# Fitting a helical minibinder to a DUF3592 protein

A site built largely from beta strands poses a mixed chemical problem: a partner gains by covering its greasy side chains, but must compensate the polar groups it strips of water. Here the site belongs to a DUF3592 domain-containing protein from Chitinophaga jiangningensis, and the partner is a 73-residue, three-helix minibinder. All structures and effects are computed, not measured by experiment.

Target sequence: MVKRSFAAKKKKPEKGIKYYLQWAWVPILGWLIYSFIVHRMENLRLVNHGKFAMGNVTDQWRGKSPATVYLFDVNGHFYSGSVKIVAGYAIGDSIVVVYDPGDPDLNRPYRYLQENFDMPLHSDSTLPR

Starting binder: QKREEAREAYRAFIRRFFSAPPEERERIFIEAFEHFRENYDDEEFLIKLRVIYRVYARSKARENGGSAAALFA

Structure prediction before any mutation:
């Protein structure tokens, strides 16, 4: 008795690593889209609900990851933030910071929001002294 | 080499200063300022320390002004 049915190497849909590799990009792309959306929502929260504080630039560096770091206080509690821009900032500068009153660790310089998001902060009466 | 030591010491100061109770912060600042002046020849770090103290002093002054405002109310 012989059962020599040879299974032809036929092209099955799930054959090969290449089929699975095309799906590996989906989680990566999803993460990138999610991160972009989260960043945009954070900035919109600050534009719509942010409060103002006076801060000072405390540190700055140029190089591969340029940054300007600043410090401010809210009701005696100190918070810091950073922006990936060196131009137009110097250590010691006073800057206006926009922060989320529910979570002041979420903050951005007013200049950043004005330049990158259409933030209508054109009244001197709304800026801290 | 010495600049990297100064940078690490500066980061350690930041952590220590803001983790400490308010009544110890002035002492911690003075110690850090003397340490940087004596051990590192880099005026930039002294400027950075002064900026941090300025923010602290402004917040402390506002707290005292808030106390005066409470009396006024």
């Amino acid at each position: 008795m012989v059962k020599r049915s040879f299974a032809a190497k036929k092209k099955k849909p799930e054959k090969g690593i290449k089929y699975y590799l095309q799906w590996a990009w989906v989680p990566i792309l999803g993460w990138l889209i999610y991160s972009f959306i989260v960043h945009r929502m954070e900035n919109l929260r600050l534009v719509n609900h942010g409060k103002f504080a006076m801060g000072n630039v405390t540190d700055q560096w140029r190089g591969k990851s340029p940054a300007t770091v600043y410090l401010f206080d809210v009701n005696g509690h100190f918070y810091s933030g950073s922006v990936k821009i060196v131009a137009g900032y110097a250590i010691g500068d006073s800057i206006v910071v926009v922060y989320d009153p529910g979570d002041p660790d979420l903050n951005r310089p007013y200049r950043y929001l004005q330049e990158n998001f259409d933030m209508p902060l054109h009244s001197d009466s709304t800026l801290p002294r | 080499q010495k600049r990297e030591e100064a940078r690490e010491a500066y980061r350690a100061f930041i952590r220590r200063f803001f983790s400490a109770p308010p009544e110890e912060r002035e002492r911690i600042f003075i110690e850090a300022f003397e340490h940087f002046r004596e051990n590192y020849d880099d005026e930039e770090f002294l400027i950075k320390l002064r900026v941090i103290y300025r923010v602290y002093a402004r917040s402390k002054a506002r707290e005292n002004g808030g106390s005066a405002a409470a009396l006024f109310a």

## Round 1: D41->G + I52->V + K60->V

The starting binder has no reliable docking, so its contacts are unknown. These changes remove a loop carboxylate and put valine at two positions in its helix 3. Predicted binding is down. No single change can be blamed, and the start remains the working design.

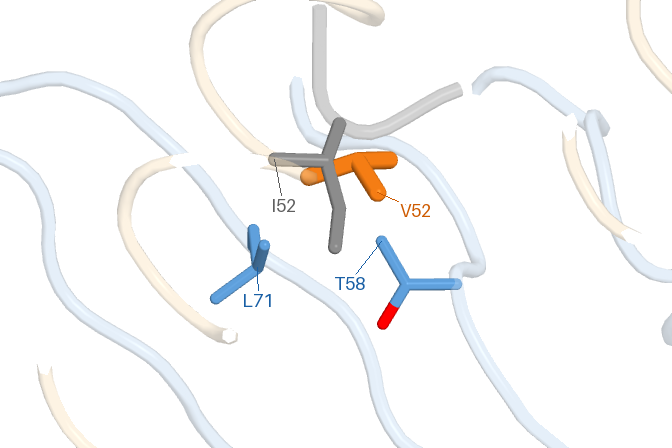
Binder I52->V with target T58 and L71, the old side chain in gray, the new in orange and target residues in blue. Throughout, dashed lines are the polar contacts of just the one model drawn; a bond that most other predictions lack is treated as absent in the text.

## Round 2: I47->A

Consider trimming binder I47, in helix 3, to a methyl group. Relative to the working design, predicted affinity is lowered. There are no dependable contacts to explain why, and isoleucine stays.

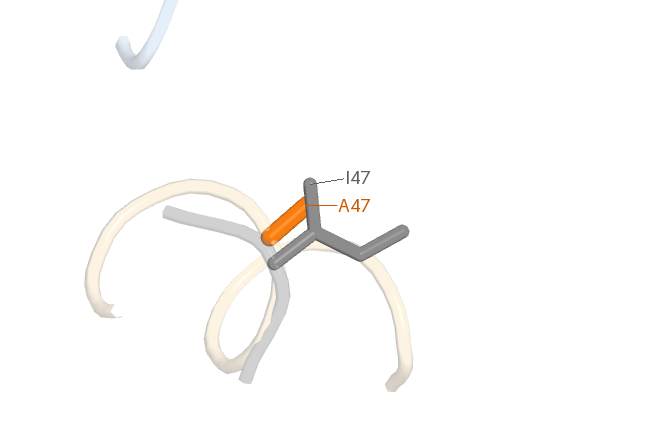
Binder I47->A, with the old binder laid onto the new pose and no target residue nearby.

## Round 3: F36->I

Exchanging the ring of binder F36, in helix 2, for a branched aliphatic side chain is expected to lower affinity. The structural cause is unclear, and the change is dropped.

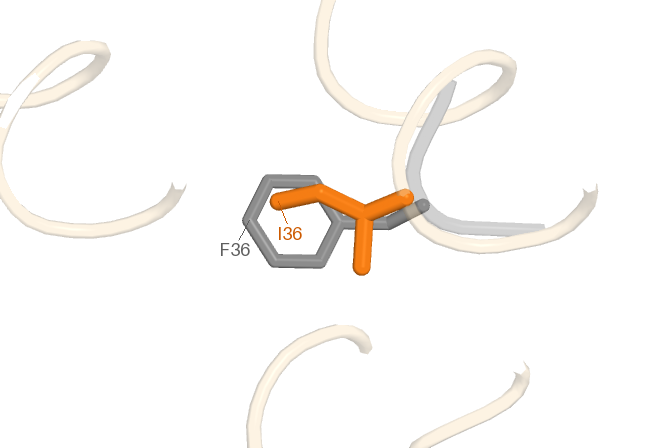
Binder F36->I, with the old binder overlaid on the new pose and no target residue in range.

## Round 4: K60->V

Binder K60, in helix 3, now loses its charge with no accompanying change. Predicted binding is flat, and lysine stays. This suggests that the loss in round 1 involves the other changes or their combination.

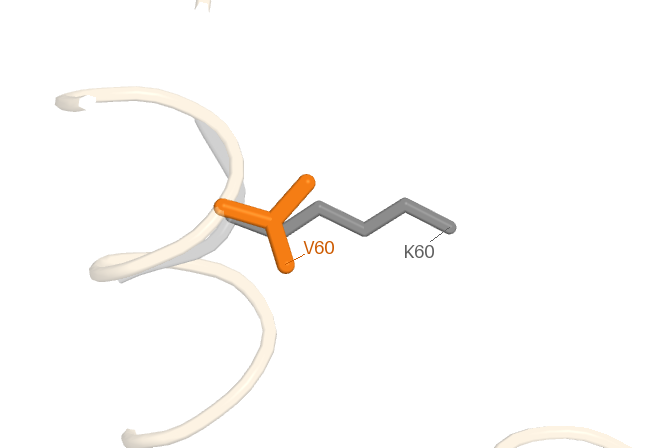
Binder K60->V, with no target residue close enough to draw.

## Round 5: F18->K + I52->V + R54->E

Take a lysine in place of the binder's helix 1 aromatic F18, together with a shorter residue 52 and a charge reversal at 54 in helix 3. None of the old residues has assignable contacts. Predicted affinity is raised greatly, and this becomes the working design.

The complex now has a well-defined arrangement. Binder K18 lies against target L71 and F78 and hydrogen-bonds to target S80. Binder V52 meets target T58 and L71, while binder E54 has no consistent partner. Lysine plausibly suits this spot because its methylenes cover hydrophobic surface and its amine reaches a hydroxyl, but the three changes share the credit.

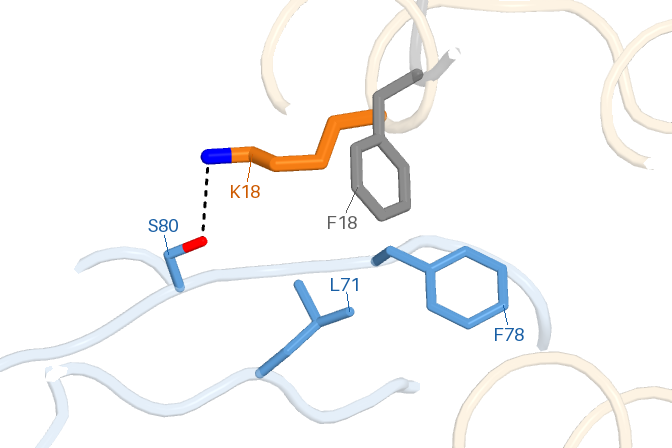
Binder F18->K with target L71, F78 and S80.

## Round 6: R58->W

Binder R58, in helix 3, rests against target M54 and hydrogen-bonds to its backbone and to target N56. Tryptophan here is expected to lower affinity sharply, and is rejected. The docking becomes uncertain, probably because a rigid indole cannot reproduce arginine's reach and multiple donors.

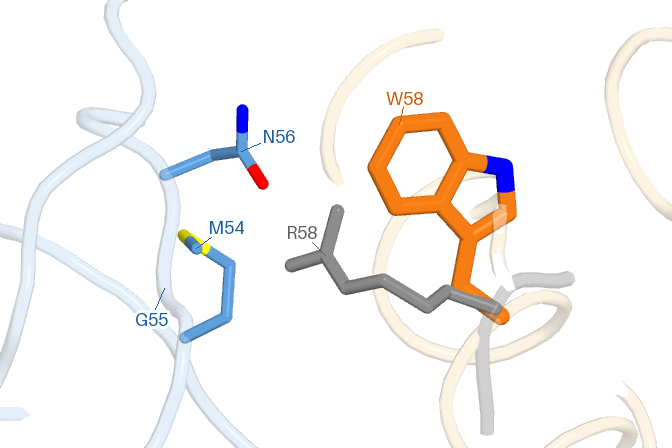
Binder R58->W laid onto the earlier pose, with target M54, G55 and N56.

## Round 7: R25->E + R58->W + R62->T

The same tryptophan comes with two more arginine replacements. Binder R25, in helix 2, contacts target F78 and hydrogen-bonds to the target's G76 backbone; binder R62, in helix 3, forms a salt bridge with target D73. Predicted binding is far down, and the arginines stay. No clear docking survives, but R58->W does that alone, so we learn little about the other two.

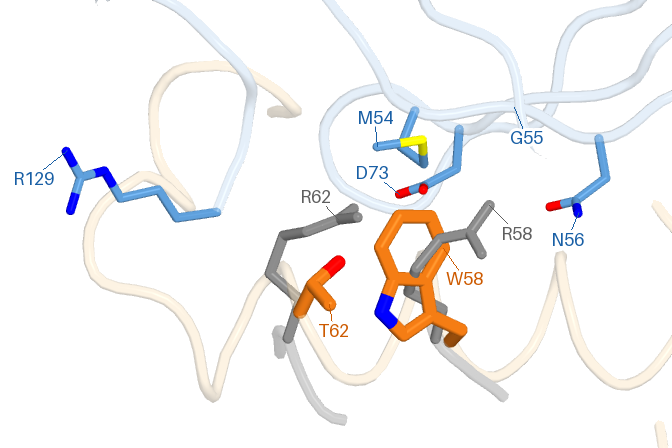
Binder R58->W + R62->T laid onto the earlier pose, with target M54, N56, D73 and R129.

## Round 8: E44->M

Consider methionine for binder E44, a helix 3 residue with no persistent target contact. Computed affinity is lowered greatly, so glutamate stays. The binder's placement becomes unreliable, which the contacts do not explain.

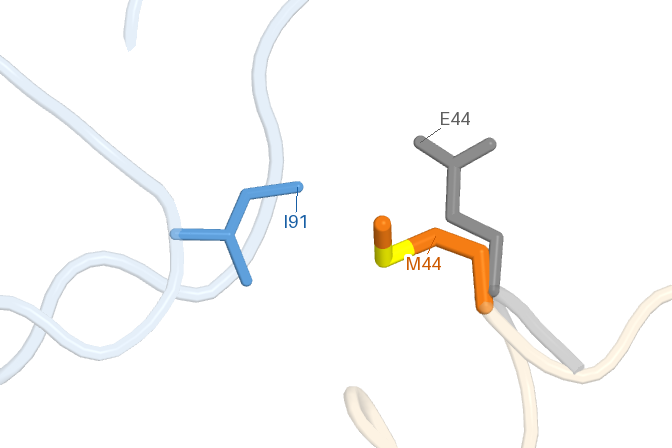
Binder E44->M laid onto the earlier pose, with target I91.

## Round 9: K18->R + K48->H + S59->N

Binder K18 spans target L71, F78 and S80. In helix 3, binder K48 lies along target I91 and D59, salt-bridging the latter, while binder S59 hydrogen-bonds to target D73 beside F78. Substituting arginine, histidine and asparagine is expected to lower affinity severely, and none is kept.

The docking is again uncertain. Histidine, shorter and mostly neutral, may forfeit the salt bridge, and the other two may be too bulky, though these effects cannot be separated.

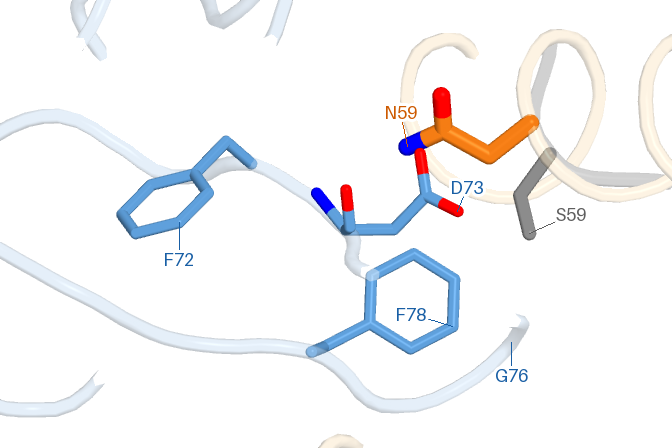
Binder S59->N laid onto the earlier pose, with target F72, D73, G76 and F78.

## Round 10: V51->S

Binder V51, in helix 3, sits against target N56, T58 and G92, and becomes serine. Predicted binding is up, and the change joins the working design.

Binder S51 still touches target T58, but now hydrogen-bonds to target N56 through both side chain and backbone, and to the target's V57 backbone. Binder E54 also gains a hydrogen bond to target N56, and binder R58 one to target S94. The likely reason is that a small hydroxyl satisfies polar groups that valine merely covers.

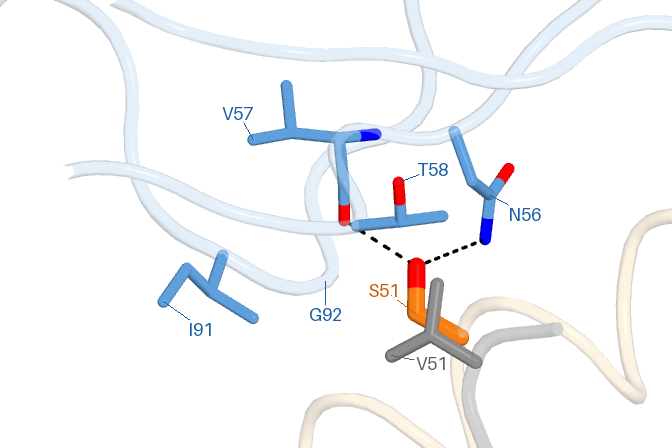
Binder V51->S with target N56, V57, T58, I91 and G92.

## Round 11: R25->L + V52->I + R62->G

Binder R25 engages target G76 and F78, binder V52 touches target T58 and L71, and binder R62 pairs with target D73. With leucine, isoleucine and glycine in their places, modelled affinity is lowered greatly, and the set is discarded.

Binder L25 keeps target F78 but loses the backbone hydrogen bond, I52 keeps valine's partners, and G62 loses the salt bridge. Binder K18 also leaves target F78, and binder R58 releases target S94. The lost polar links seem the likeliest cause, and glycine may weaken the helix too.

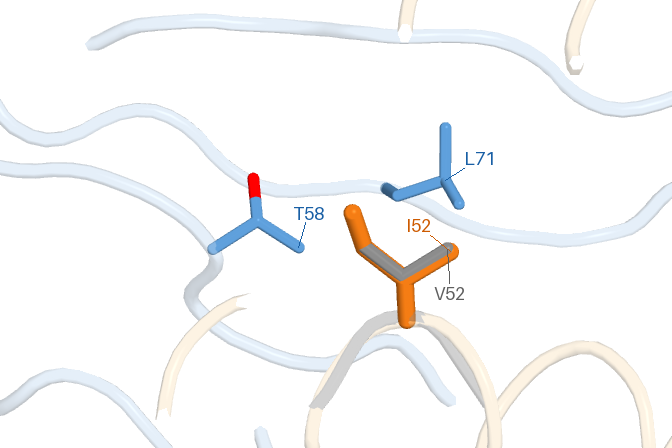
Binder V52->I with target T58 and L71.

## Round 12: K18->Y + R25->S + S51->L

Binder K18 touches target L71, F78, Y79 and S80; binder R25 reaches target G76 and F78; binder S51 bonds to target N56 and V57. Introducing tyrosine, serine and leucine is expected to lower affinity sharply, so the working design stands.

The variant has no trustworthy docking. Leucine cannot make serine's side-chain hydrogen bonds, and serine lacks arginine's reach, but any of the three changes could be responsible.

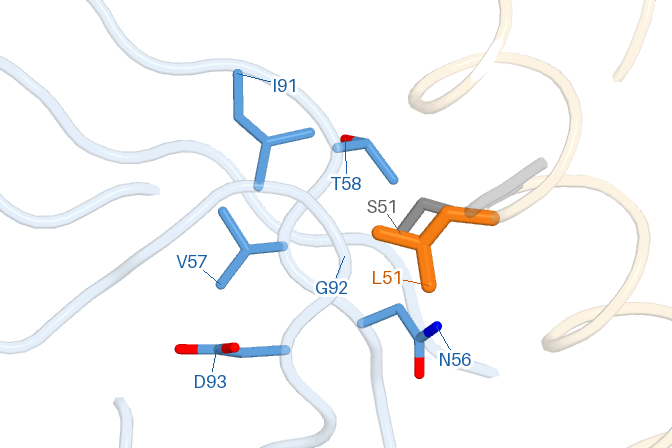
Binder S51->L laid onto the earlier pose, with target residues including N56, V57, T58 and G92.

## Round 13: V52->I + R58->E + S59->E

Binder V52, against target T58 and L71, grows by one carbon. Glutamates replace binder R58, which contacts target M54, N56 and S94, and binder S59, which contacts target D73 and F78. Predicted binding is far down, and nothing is retained.

No convincing placement emerges. Plausibly, binder E59 repels target D73 while binder E58 cannot supply arginine's hydrogen-bond donors.

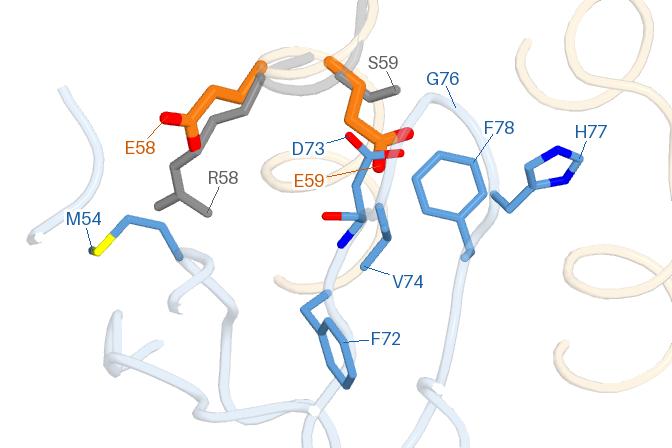
Binder R58->E + S59->E laid onto the earlier pose, with target residues including M54, D73 and F78.

## Round 14: Y10->D + F17->L + K18->A

Now shrink three residues in the binder's helix 1. Y10 hydrogen-bonds to the target's T58 backbone and leans on target D59, F17 meets target F78, and K18 covers the target patch around L71 and S80. Predicted affinity is lowered greatly, and all three originals stay.

The docking loses definition. Reduced cover over target F78 and a new carboxylate near target D59 are both reasonable suspects.

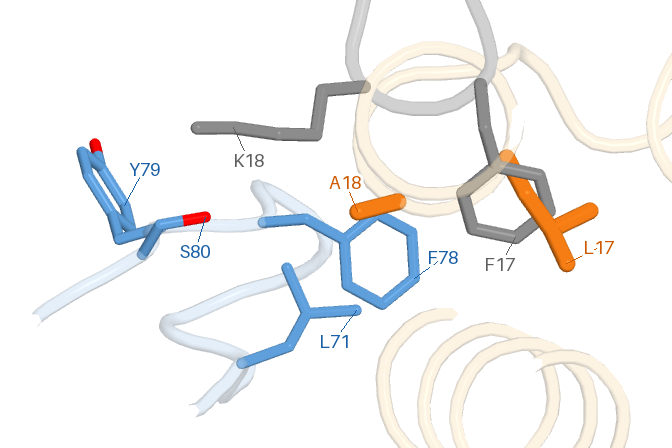
Binder F17->L + K18->A laid onto the earlier pose, with target L71, F78, Y79 and S80.

## Round 15: K2->R + E4->R + I47->A

Binder K2 and E4, early in helix 1, have no lasting target contacts, whereas binder I47 presses against target I91. Two arginines and an alanine here are expected to raise affinity, and all enter the working design.

Neither arginine finds a regular partner. Binder A47 only grazes target I91, and binder K48 gains contact with target T58. Less bulk may let the helix settle, or the added positive charge may help. Since I47->A alone is unfavorable in round 2, any benefit from it would depend on the surrounding sequence.

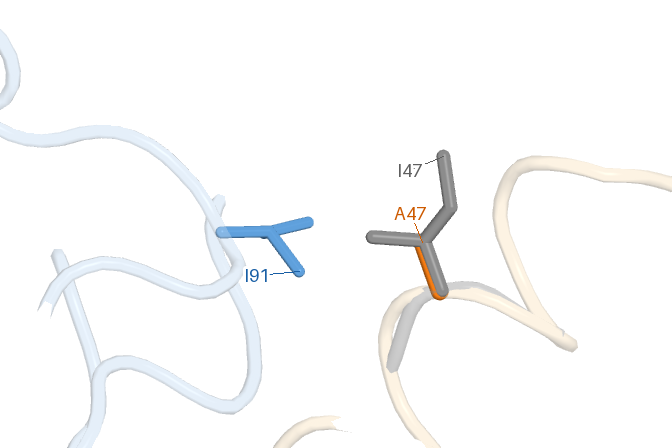
Binder I47->A with target I91.

## Round 16: F72->L

The binder's own F72, at the end of helix 3, makes no consistent target contact and becomes leucine. Predicted binding is flat, and phenylalanine stays. Leucine finds no partner either, as one would expect outside the interface.

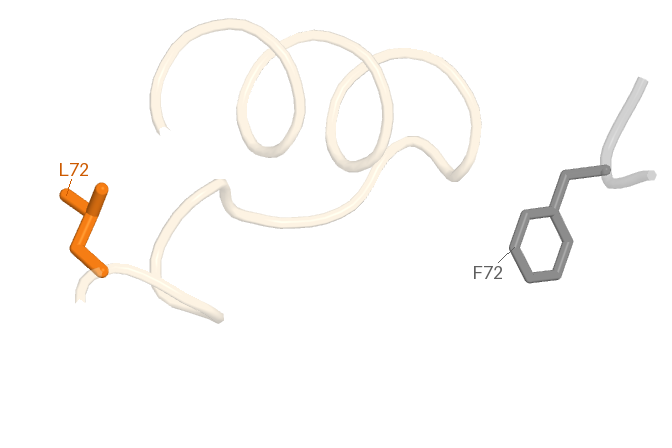
Binder F72->L, with the old binder laid onto the new pose and no target residue nearby.

## Round 17: I14->M

Consider methionine for binder I14, in helix 1, which has no stable hold on the target. Predicted affinity is neither appreciably raised nor lowered, so isoleucine stays. Binder M14 reaches target L71, but binder K18 loses contact with target F78 and Y79, and the gain and loss may cancel.

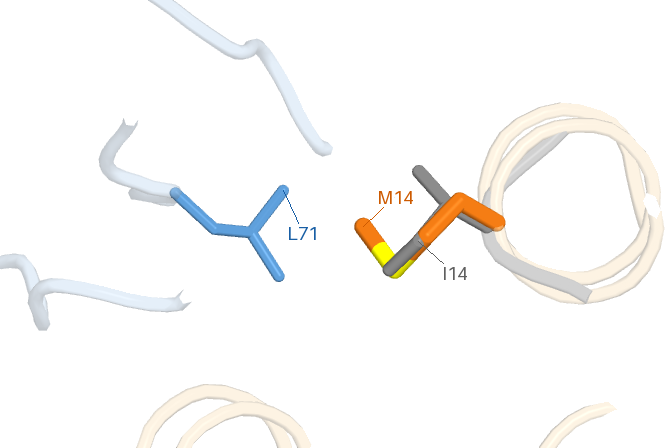
Binder I14->M with target L71.

## Round 18: A12->N + F36->I + L71->F

Binder A12, F36 and L71, one in each helix, all lack regular target contacts. Changing them together is expected to leave affinity about intact, and they are not carried forward. The replacements also find no partners. The penalty for F36->I in round 3 is not evident in this setting.

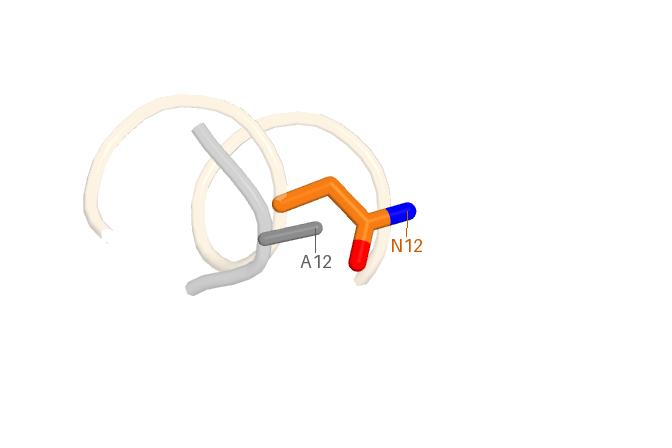
Binder A12->N, with no target residue close enough to draw.

## The resulting design and what the target wants

The best design comes from round 15 and carries K2->R + E4->R + F18->K + I47->A + V51->S + I52->V + R54->E. It has a confidently modelled interface and is predicted to bind far better than the start.

Final sequence: QRRREAREAYRAFIRRFKSAPPEERERIFIEAFEHFRENYDDEEFLAKLRSVYEVYARSKARENGGSAAALFA

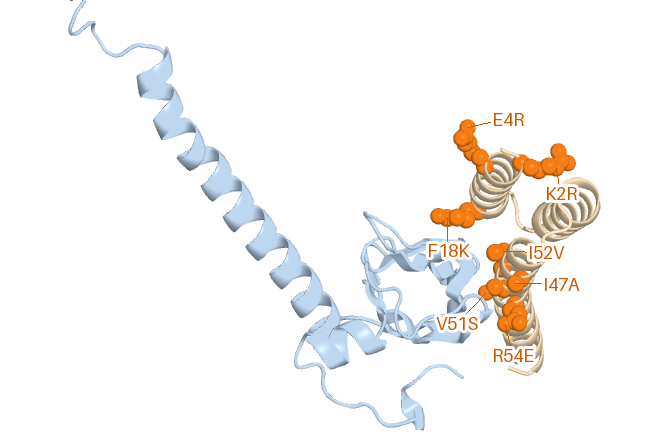
The final complex, with the target pale blue, the binder pale orange and side chains that differ from the start as orange spheres.

The predictions favor hydrophobic cover over target L71 and F78, supplied by binder F17, V52, V55, Y56 and the stem of K18, whose amine reaches target S80. Binder V55 and Y56 are never varied, so their roles rest on the structure alone.

Around that patch, they favor matched polar groups. The clearest cases, each isolated by a single change, are a small hydroxyl at binder 51 for target N56 and V57, and arginine over tryptophan at binder 58 for target M54 and N56. Grouped changes support keeping positive residues at binder 48 and 62 opposite target D59 and D73, a small donor at binder 59, and binder Y10 and R25 for hydrogen bonds to the target backbone.

They disfavor combinations that put acids beside the target's aspartates, add bulk at binder 51 or 59, or shorten the long basic side chains. Even positions without a steady contact deserve care, as the large predicted cost of replacing binder E44 shows.